# Designing a minibinder for beta-hydroxyacyl-ACP dehydratase

The target is beta-hydroxyacyl-ACP dehydratase from Bacteroidota.

Target sequence: MTKKEIHTKIREMRFILLDRIDELAISRYASGVKCVSMTDDIFNHHFPGYPIMPGSLIMEGLAQLSGVLFEYSLLKKGHTHKRAVLTLVNRMKFRRVVVPGDKLEYKSEVKVFYPDEYAVATVTAMCDGELCAEGELMYGFLDILDSRLKQTSLELIEEALKNTKITTIE

Starting binder: SRAYELAVEFIAKQLGISPDEVRELVKEAIESLKNGSDEENPEFAYDFLRLFFNALVIAKYYSQ

This is the structural model for those sequences.
């Protein structure tokens, strides 16, 4: 596989555990959905005959949502060359087993957001009004210093948000 | 180290490449971040490391 082909797949994987983002309030919160299906490729390797959604993949979906929340908020607040990177998971608790047929409703709420230092999101996953997971995700920031930067990551974020209710509150 | 190996195996599976290829990509991405890149797509290092750090940090938490 060529490096160009690998990069294309990496960009496609950024939102693979997040089916849609319903709402994004800049620097405040985001919500999204992952519908768990028997046809999801992730179950081919996990417990043949008795599939469950691994907690690690729930955390991955929450991290994908939180990453978009922080990166889009950085962009809209003028920090256009910063990228958010997950640095710590804290107090993650899983309250319910998640199985195919479940609709996971994700929420990421900003607890702390210092664009020059770090950020923390409080996250939850709900299914049928029941809490499935909750915890905190901490993000650090990397500066993109290369002057050859293309806007491909902005285009991917905007495509993922094209049907999202965007809210700006001063 | 266990979290690192779990992250490498997860990324290798998701990308359809070998674990050794993932290890080389980690090294290349870190080097590119430090020294710049001759790549036509300089965003590769950040895109890959974002994916890898998600897997690594989550694996580290899960293995405690």
């Amino acid at each position: 596989m060529t490096k160009k082909e690998i990069h294309t797949k990496i960009r496609e994987m950024r939102f693979i555990l997040l089916d849609r983002i319903d709402e994004l309030a800049i620097s405040r919160y985001a919500s999204g959905v992952k519908c768990v299906s028997m046809t999801d490729d992730i179950f081919n390797h996990h417990f043949p005959g008795y599939p469950i959604m691994p907690g690690s993949l729930i955390m991955e979906g929450l991290a994908q949502l939180s990453g978009v929340l922080f990166e889009y908020s950085l962009l809209k607040k003028g920090h256009t060359h910063k990228r958010a990177v997950l640095t710590l998971v804290n107090r993650m608790k899983f309250r319910r087993v998640v199985v195919p047929g479940d609709k996971l409703e994700y929420k990421s709420e900003v607890k702390v957001f210092y664009p020059d230092e770090y950020a923390v999101a409080t996250v939850t996953a709900m299914c049928d009004g029941e809490l499935c997971a909750e915890g905190e995700l901490m993000y650090g920031f990397l500066d993109i210093l290369d002057s050859r930067l293309k806007q491909t990551s902005l285009e991917l974020i905007e495509e993922a948000l094209k049907n999202t209710k965007i809210t700006t509150i001063e | 180290s266990r979290a690192y190996e779990l992250a490498v195996e997860f990324i290798a599976k998701q990308l359809g490449i070998s674990p050794d290829e993932v290890r080389e990509l980690v090294k290349e991405a870190i080097e590119s971040l430090k020294n710049g890149s001759d790549e036509e797509n300089p965003e590769f290092a950040y895109d890959f490391l974002r994916l890898f750090f998600n897997a690594l940090v989550i694996a580290k938490y899960y293995s405690q």

All structures and outcomes here come from computed predictions of the interface, not from measurements.

## Helix 3 and neighboring helices

The first design changes the starting binder by Ser32→Thr/Asn41→Ala/Phe53→Ser. Ser32 has no stable partner, Asn41 rests against target His7, and Phe53 against target Val85. For binding to the target, the combination is predicted to be harmful, so the starting binder remains the parent. None of the new residues keeps a steady hold, and binder Tyr46 loses target Leu142 and Asp143. Lost packing may be responsible, but no single change can be blamed.

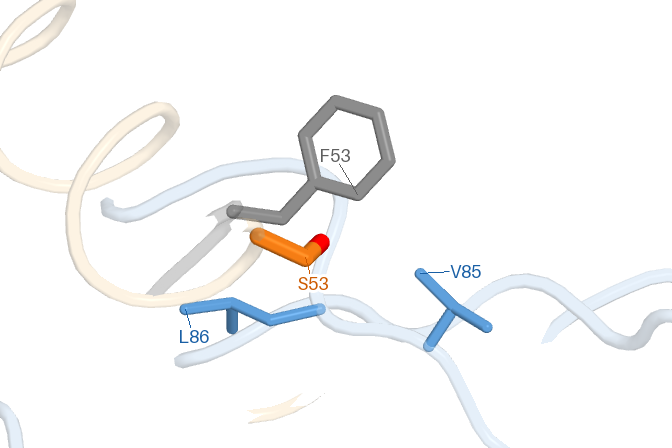
Phe53→Ser beside target Val85 and Leu86, with the old side chain gray, the new one orange and target residues blue. Only one of the repeated predictions is pictured each time, with dashes for its possible hydrogen bonds; the description keeps to bonds found in a majority of the models.

Arg50→Glu reverses a charge that pairs with target Glu71 but lies near the positive target residues Arg14 and Arg83. Introduced into this binder, it is neutral for predicted binding and is not kept. Glu50 forms salt bridges with both arginines but now faces a like charge in Glu71. This mixed patch seems to offer either charge both attraction and repulsion.

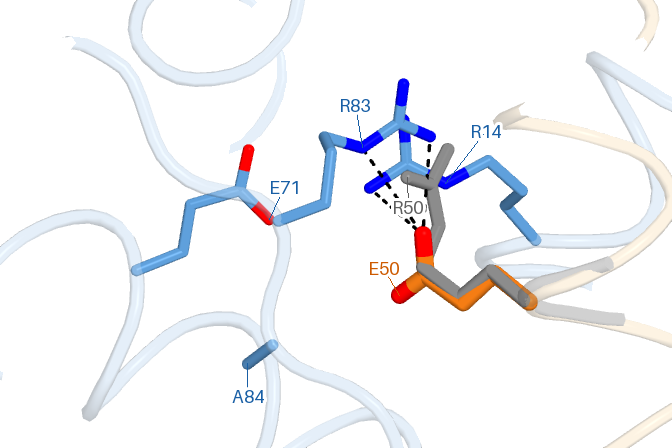
Arg50→Glu among target Arg14, Glu71 and Arg83.

Lys13→Ile alters a helix 1 residue that only grazes target His45. The computed binding outlook is negative, and the parent stands. Ile13 packs against His45, while binder Tyr46 loses its hydrogen bond to the backbone of target Asp143. The local contacts do not explain the decline.

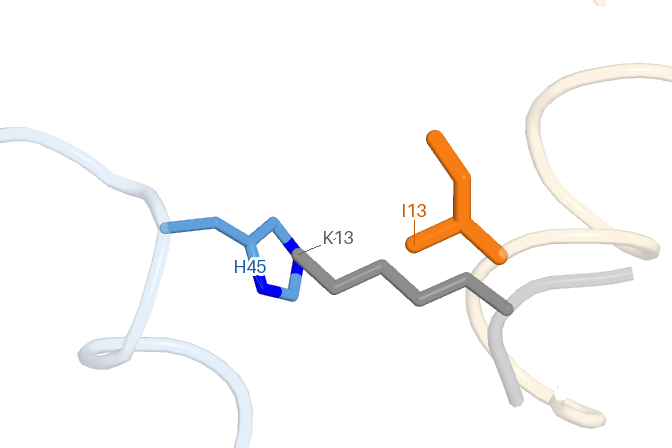
Lys13→Ile next to target His45.

Leu25→Phe/Phe44→Gln/Asp47→Ser spans helices 2 and 3. Leu25 brushes target Ile6, Phe44 lies on target His7 and Ile10, and Asp47 hydrogen-bonds to that histidine. The design is expected to bind more loosely than the parent and is dropped. Phe25 reaches His7 and Ile10, but Gln44 and Ser47 make only glancing contact. The new ring apparently cannot make up for what helix 3 gives up.

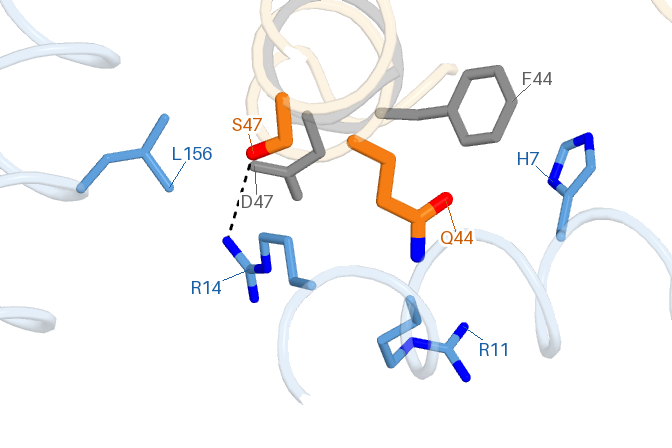
Phe44→Gln and Asp47→Ser near target His7, Arg11, Arg14 and Leu156, with the parent laid onto the new pose.

Next comes Leu15→Asn/Asp47→Val/Leu51→Ile. Both leucines touch target Ile10 and Met13, Leu15 also meets target Lys9, and Asp47 bonds to target His7. For predicted binding, the set is inconsequential, so the parent stays. Asn15 retains Lys9 and Met13, adding a backbone hydrogen bond to the lysine. Val47 meets target Arg14 and Leu156, and Ile51 keeps only Met13. The pose shifts, and binder Glu28 takes up a hydrogen bond to His7, so gains may be cancelling losses.

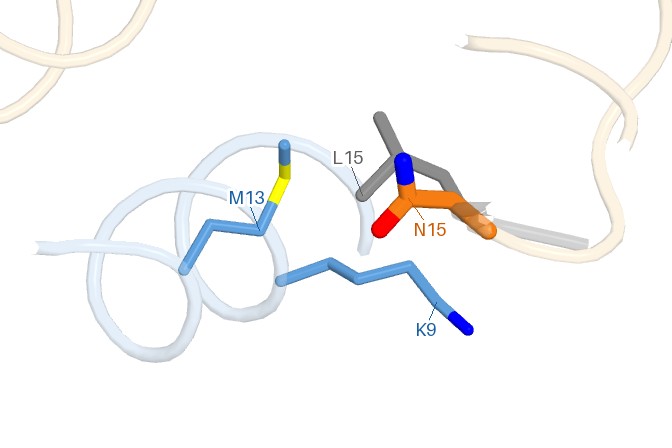
Leu15→Asn beside target Lys9 and Met13, with the parent laid onto the new pose.

Glu28→Lys/Arg50→Met/Phe53→Leu replaces the salt-bridge partners of target Lys3 and Glu71, along with the ring on target Val85. In this binder, the combination is a predicted setback and is discarded. Lys28 finds no steady partner, Leu53 scarcely reaches Val85, and Met50 settles against target Arg83, Val85 and Leu142. Putting a lysine where an acid paired with Lys3 is one plausible cost, though this design does not isolate it.

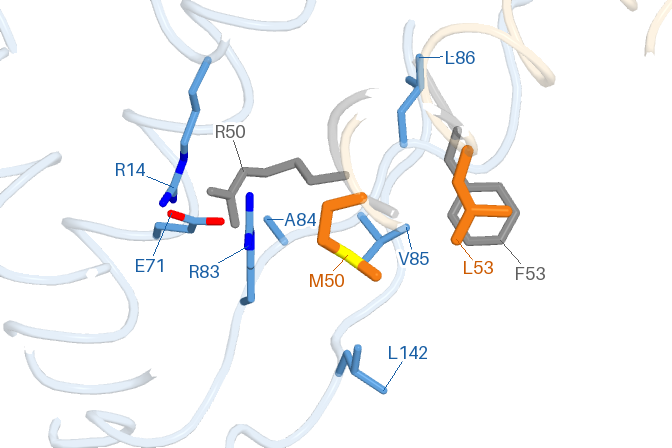
Arg50→Met and Phe53→Leu among target Arg14, Glu71, Arg83, Val85 and Leu142.

Leu15→Arg changes only the helix 1 leucine lying across target Lys9, Ile10 and Met13. The modelled outlook for binding is unfavorable, so leucine stays. Arg15 keeps Ile10 and Met13 and makes a backbone hydrogen bond to Lys9, but binder Gln14 loses Met13. Since uncharged asparagine is tolerated here in combination, the trouble may be a long, positive side chain on a greasy patch beside a lysine.

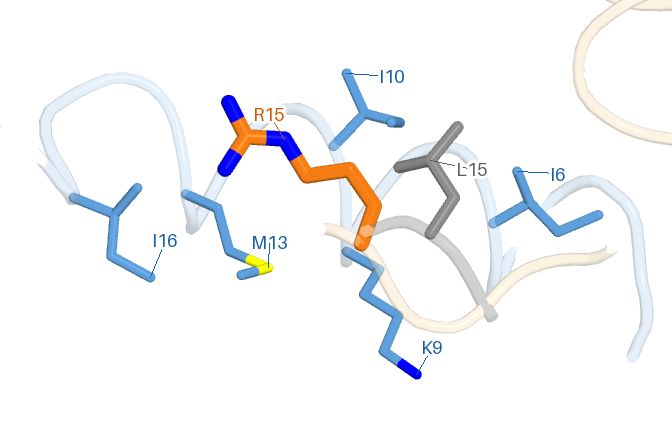
Leu15→Arg against target Lys9, Ile10 and Met13.

## Along helix 3 and its entry loop

In Phe10→His/Ser37→Pro/Val57→Pro, the original Phe10 touches target Leu57, loop residue Ser37 skims target Asp146 and Arg148, and binder Val57 sits on target Leu86, Thr87 and Leu88. Binding is predicted to be weaker than the parent's, and the design is set aside. His10 hydrogen-bonds to target Glu60, Pro37 meets target Arg148 and Leu149, and Pro57 keeps valine's partners. Proline lacks the backbone hydrogen that a helix uses, so strain within helix 3 could outweigh these contacts, although the other changes may contribute.

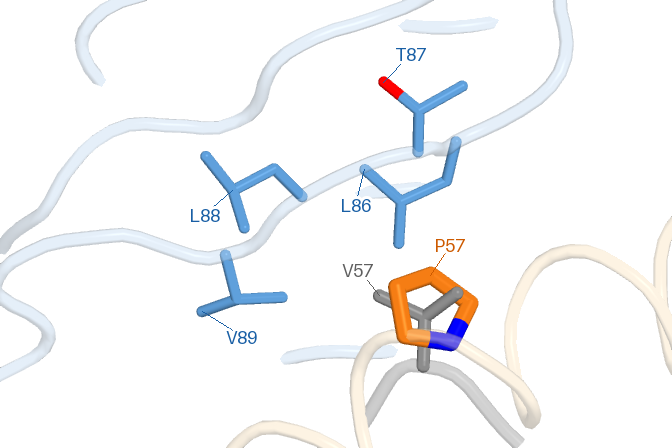
Val57→Pro over target Leu86, Thr87, Leu88 and Val89.

Asp47→Asn removes the charge from the binder's hydrogen-bond partner for target His7 while preserving its size. For binding, this is computed to be harmful, and aspartate is retained. Asn47 loses the bond and only brushes target Ile10 and Leu156, while binder Tyr46 slips off target Leu142 and Asp143. The acid probably helps seat helix 3 in this pose, although the shifted design containing Val47 manages without it.

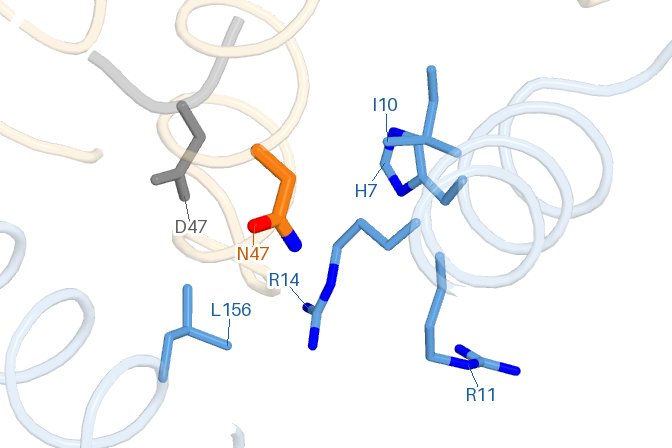
Asp47→Asn among target His7, Ile10, Arg11, Arg14 and Leu156.

Glu39→Pro, at the start of helix 3, replaces an acid that pairs with target Lys3. Introduced here, it improves predicted binding, and this design becomes the parent. The salt bridge gives way to a hydrogen bond between the Pro39 backbone and target Arg148. A helix's first turn accommodates proline well, so its rigidity may steady this end against the target.

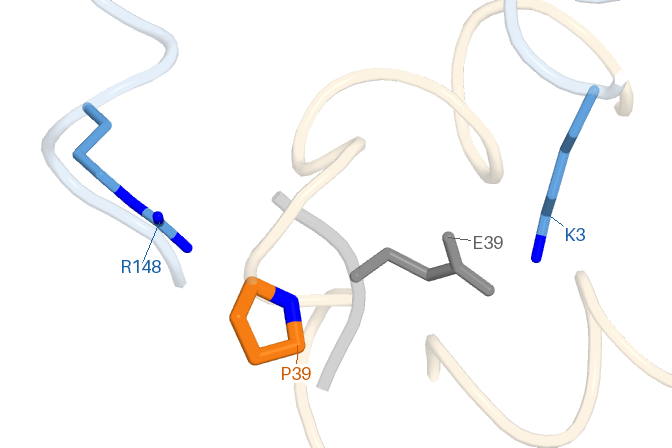
Glu39→Pro with target Lys3 and Arg148.

Glu43→Ala shortens a side chain that, in the new parent, forms a salt bridge with target Arg11 and lies against target Leu149 and Thr152. The predicted binding outlook is negative, so Glu43 stays. Ala43 retains only Thr152, suggesting that glutamate's charge, reach or both matter here.

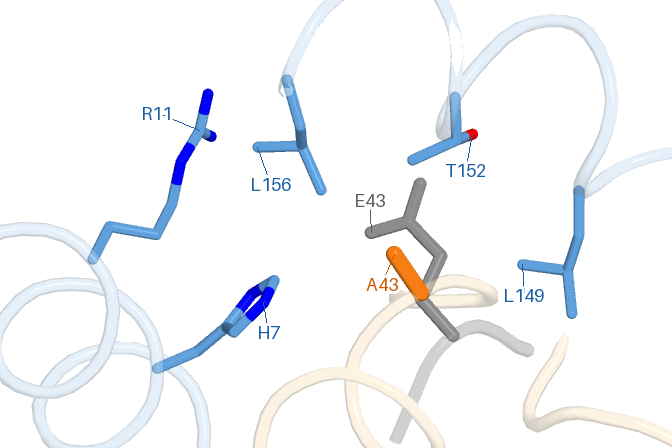
Glu43→Ala near target Arg11, Leu149 and Thr152.

## Across the target's helices and strands

Gln14→Lys/Val57→Ala/Tyr62→Glu alters helix 1 and the far end of helix 3. Gln14 contacts target Lys9 and Met13, Val57 covers target Leu86 through Leu88, and Tyr62 touches target Gly55, Ser56, Met59 and Phe94. The design is expected to bind more tightly than the parent, and all three changes carry forward. Lys14 keeps glutamine's contacts, Ala57 touches only Leu86, and Glu62 retains Ser56 and Met59. Elsewhere, binder Leu25 and Phe44 gain target Ile6, and binder Asn54 gains Leu86. Smaller side chains may let the binder settle better, but the credit cannot be divided.

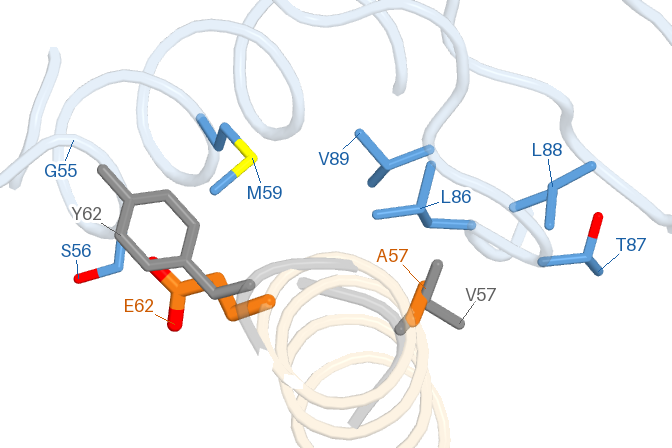
Tyr62→Glu and Val57→Ala beside target Ser56, Met59, Leu86 and Leu88.

Phe44→Thr removes a ring spread over target Lys3, Ile6, His7 and Ile10. For modelled binding, it makes little difference, and the parent is unchanged. Thr44 touches only His7, while binder Glu43 loses its salt bridge to target Arg11 and gains a hydrogen bond to target Ser153. The contacts leave it unclear why losing so much packing costs so little.

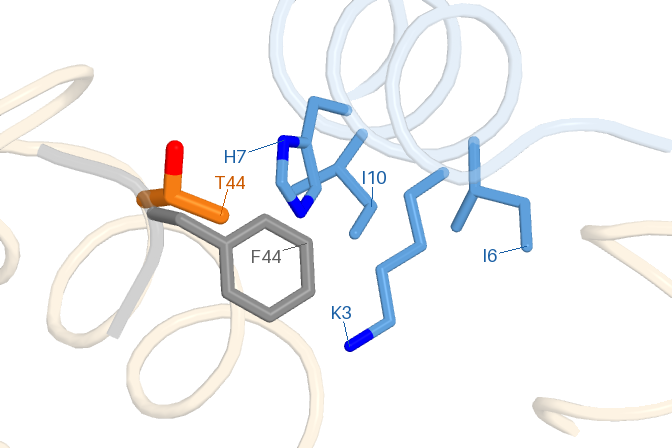
Phe44→Thr facing target Lys3, Ile6, His7 and Ile10.

Asp38→Ala/Glu43→Thr/Ile58→Pro replaces the acids paired with target Lys3 and Arg11, plus an isoleucine nestled against target Ser56, Met59 and Glu60. Together they are a large setback for predicted binding and are not kept. No reliable pose emerges, so new contacts cannot be assigned. Losing Glu43 is already unfavorable with alanine, and a proline inside helix 3 may compound the damage.

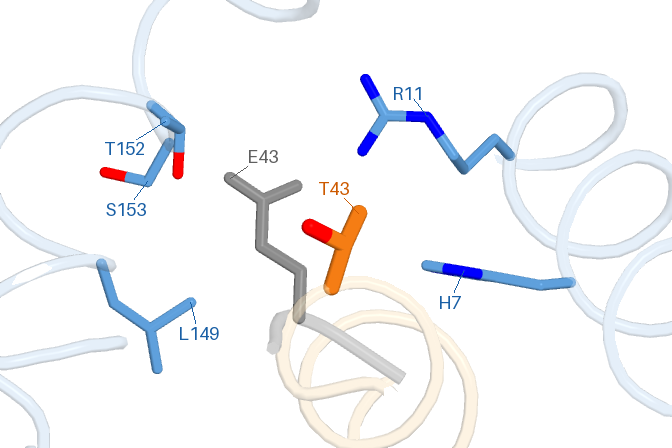
Glu43→Thr near target Arg11, Leu149 and Thr152, with the variant laid onto the parent's pose.

Ala57→Leu enlarges the binder residue resting on target Leu86. The computed binding outlook is strongly negative, and alanine stays. The leucine contacts target Met59 instead, while binder Tyr46 loses target Leu142 and binder Tyr61 loses target Asn90. Both alanine and valine fit against the strand, so leucine's longer reach probably disturbs the seating of the helix.

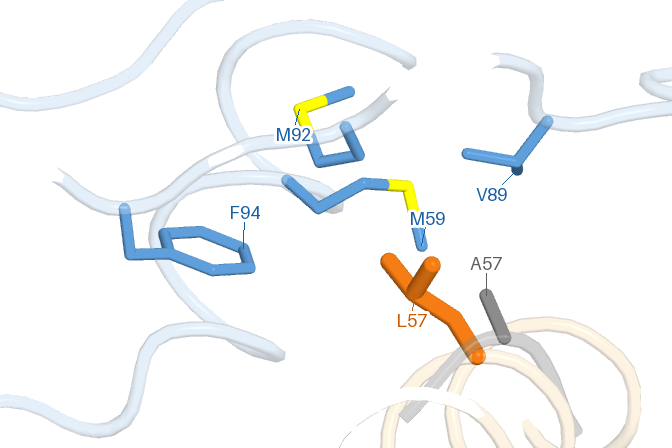
Ala57→Leu near target Met59, Val89, Met92 and Phe94, with the parent laid onto the new pose.

Pro42→Leu/Phe53→Ala/Asn54→Thr changes helix 3 residues that touch target Leu149, Val85 and Leu86, respectively. This design is predicted to bind more tightly than the parent and replaces it. Leu42 spans target Asp146 and Leu149, Ala53 only grazes the strand, and Thr54 keeps Leu86. Target Lys3 trades salt bridges with binder Glu28 and Asp38 for a hydrogen bond with binder Asn41. Better packing near the start of the helix may explain the gain, though no change is tested alone. The Phe53 ring is evidently dispensable in this combination.

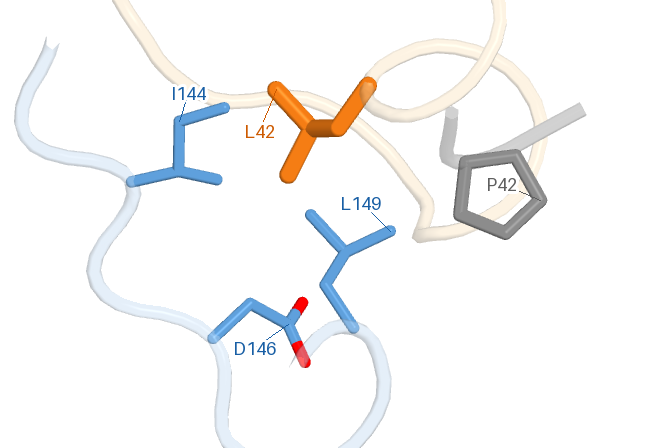
Pro42→Leu beside target Ile144, Asp146 and Leu149, with the parent laid onto the new pose.

## The whole interface

That design is the best overall, with a confidently modelled interface and far better predicted binding than the start. It carries Gln14→Lys/Glu39→Pro/Pro42→Leu/Phe53→Ala/Asn54→Thr/Val57→Ala/Tyr62→Glu.

Final binder: SRAYELAVEFIAKKLGISPDEVRELVKEAIESLKNGSDPENLEFAYDFLRLFATALAIAKYESQ

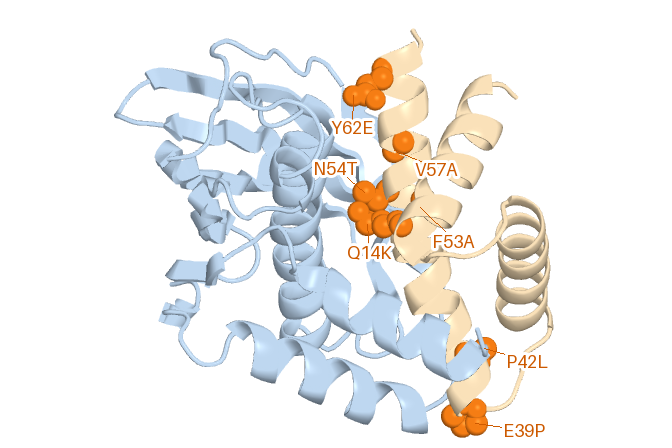
The final complex, with the target pale blue, the binder pale orange and side chains that differ from the start as orange spheres.

The predictions favor a binder whose helix 3 carries most of the interface. Single changes support proline at 39 beside target Arg148, and acids at 43 and 47, which both pair with target Arg11 in the final model. They also favor leucine over arginine at 15, against target Ile10 and Met13, and a compact residue at 57, over target Leu86. Binder Leu42, Thr54 and Lys14, which ends up paired with target Glu60, have support only in combination, as do Ala53 and Glu62.

Aromatic and hydrophobic side chains complete the modelled interface: binder Tyr46 on target Leu142 and Ile144, binder Ile58 on target Met59, and binder Tyr61 on target Val89 and Met92, although none is changed alone. Binder position 44 tolerates threonine, and 50 accepts either charge. The predictions argue against leucine at 57, isoleucine at 13, neutralizing either key acid alone and, less certainly, proline in the later turns of helix 3.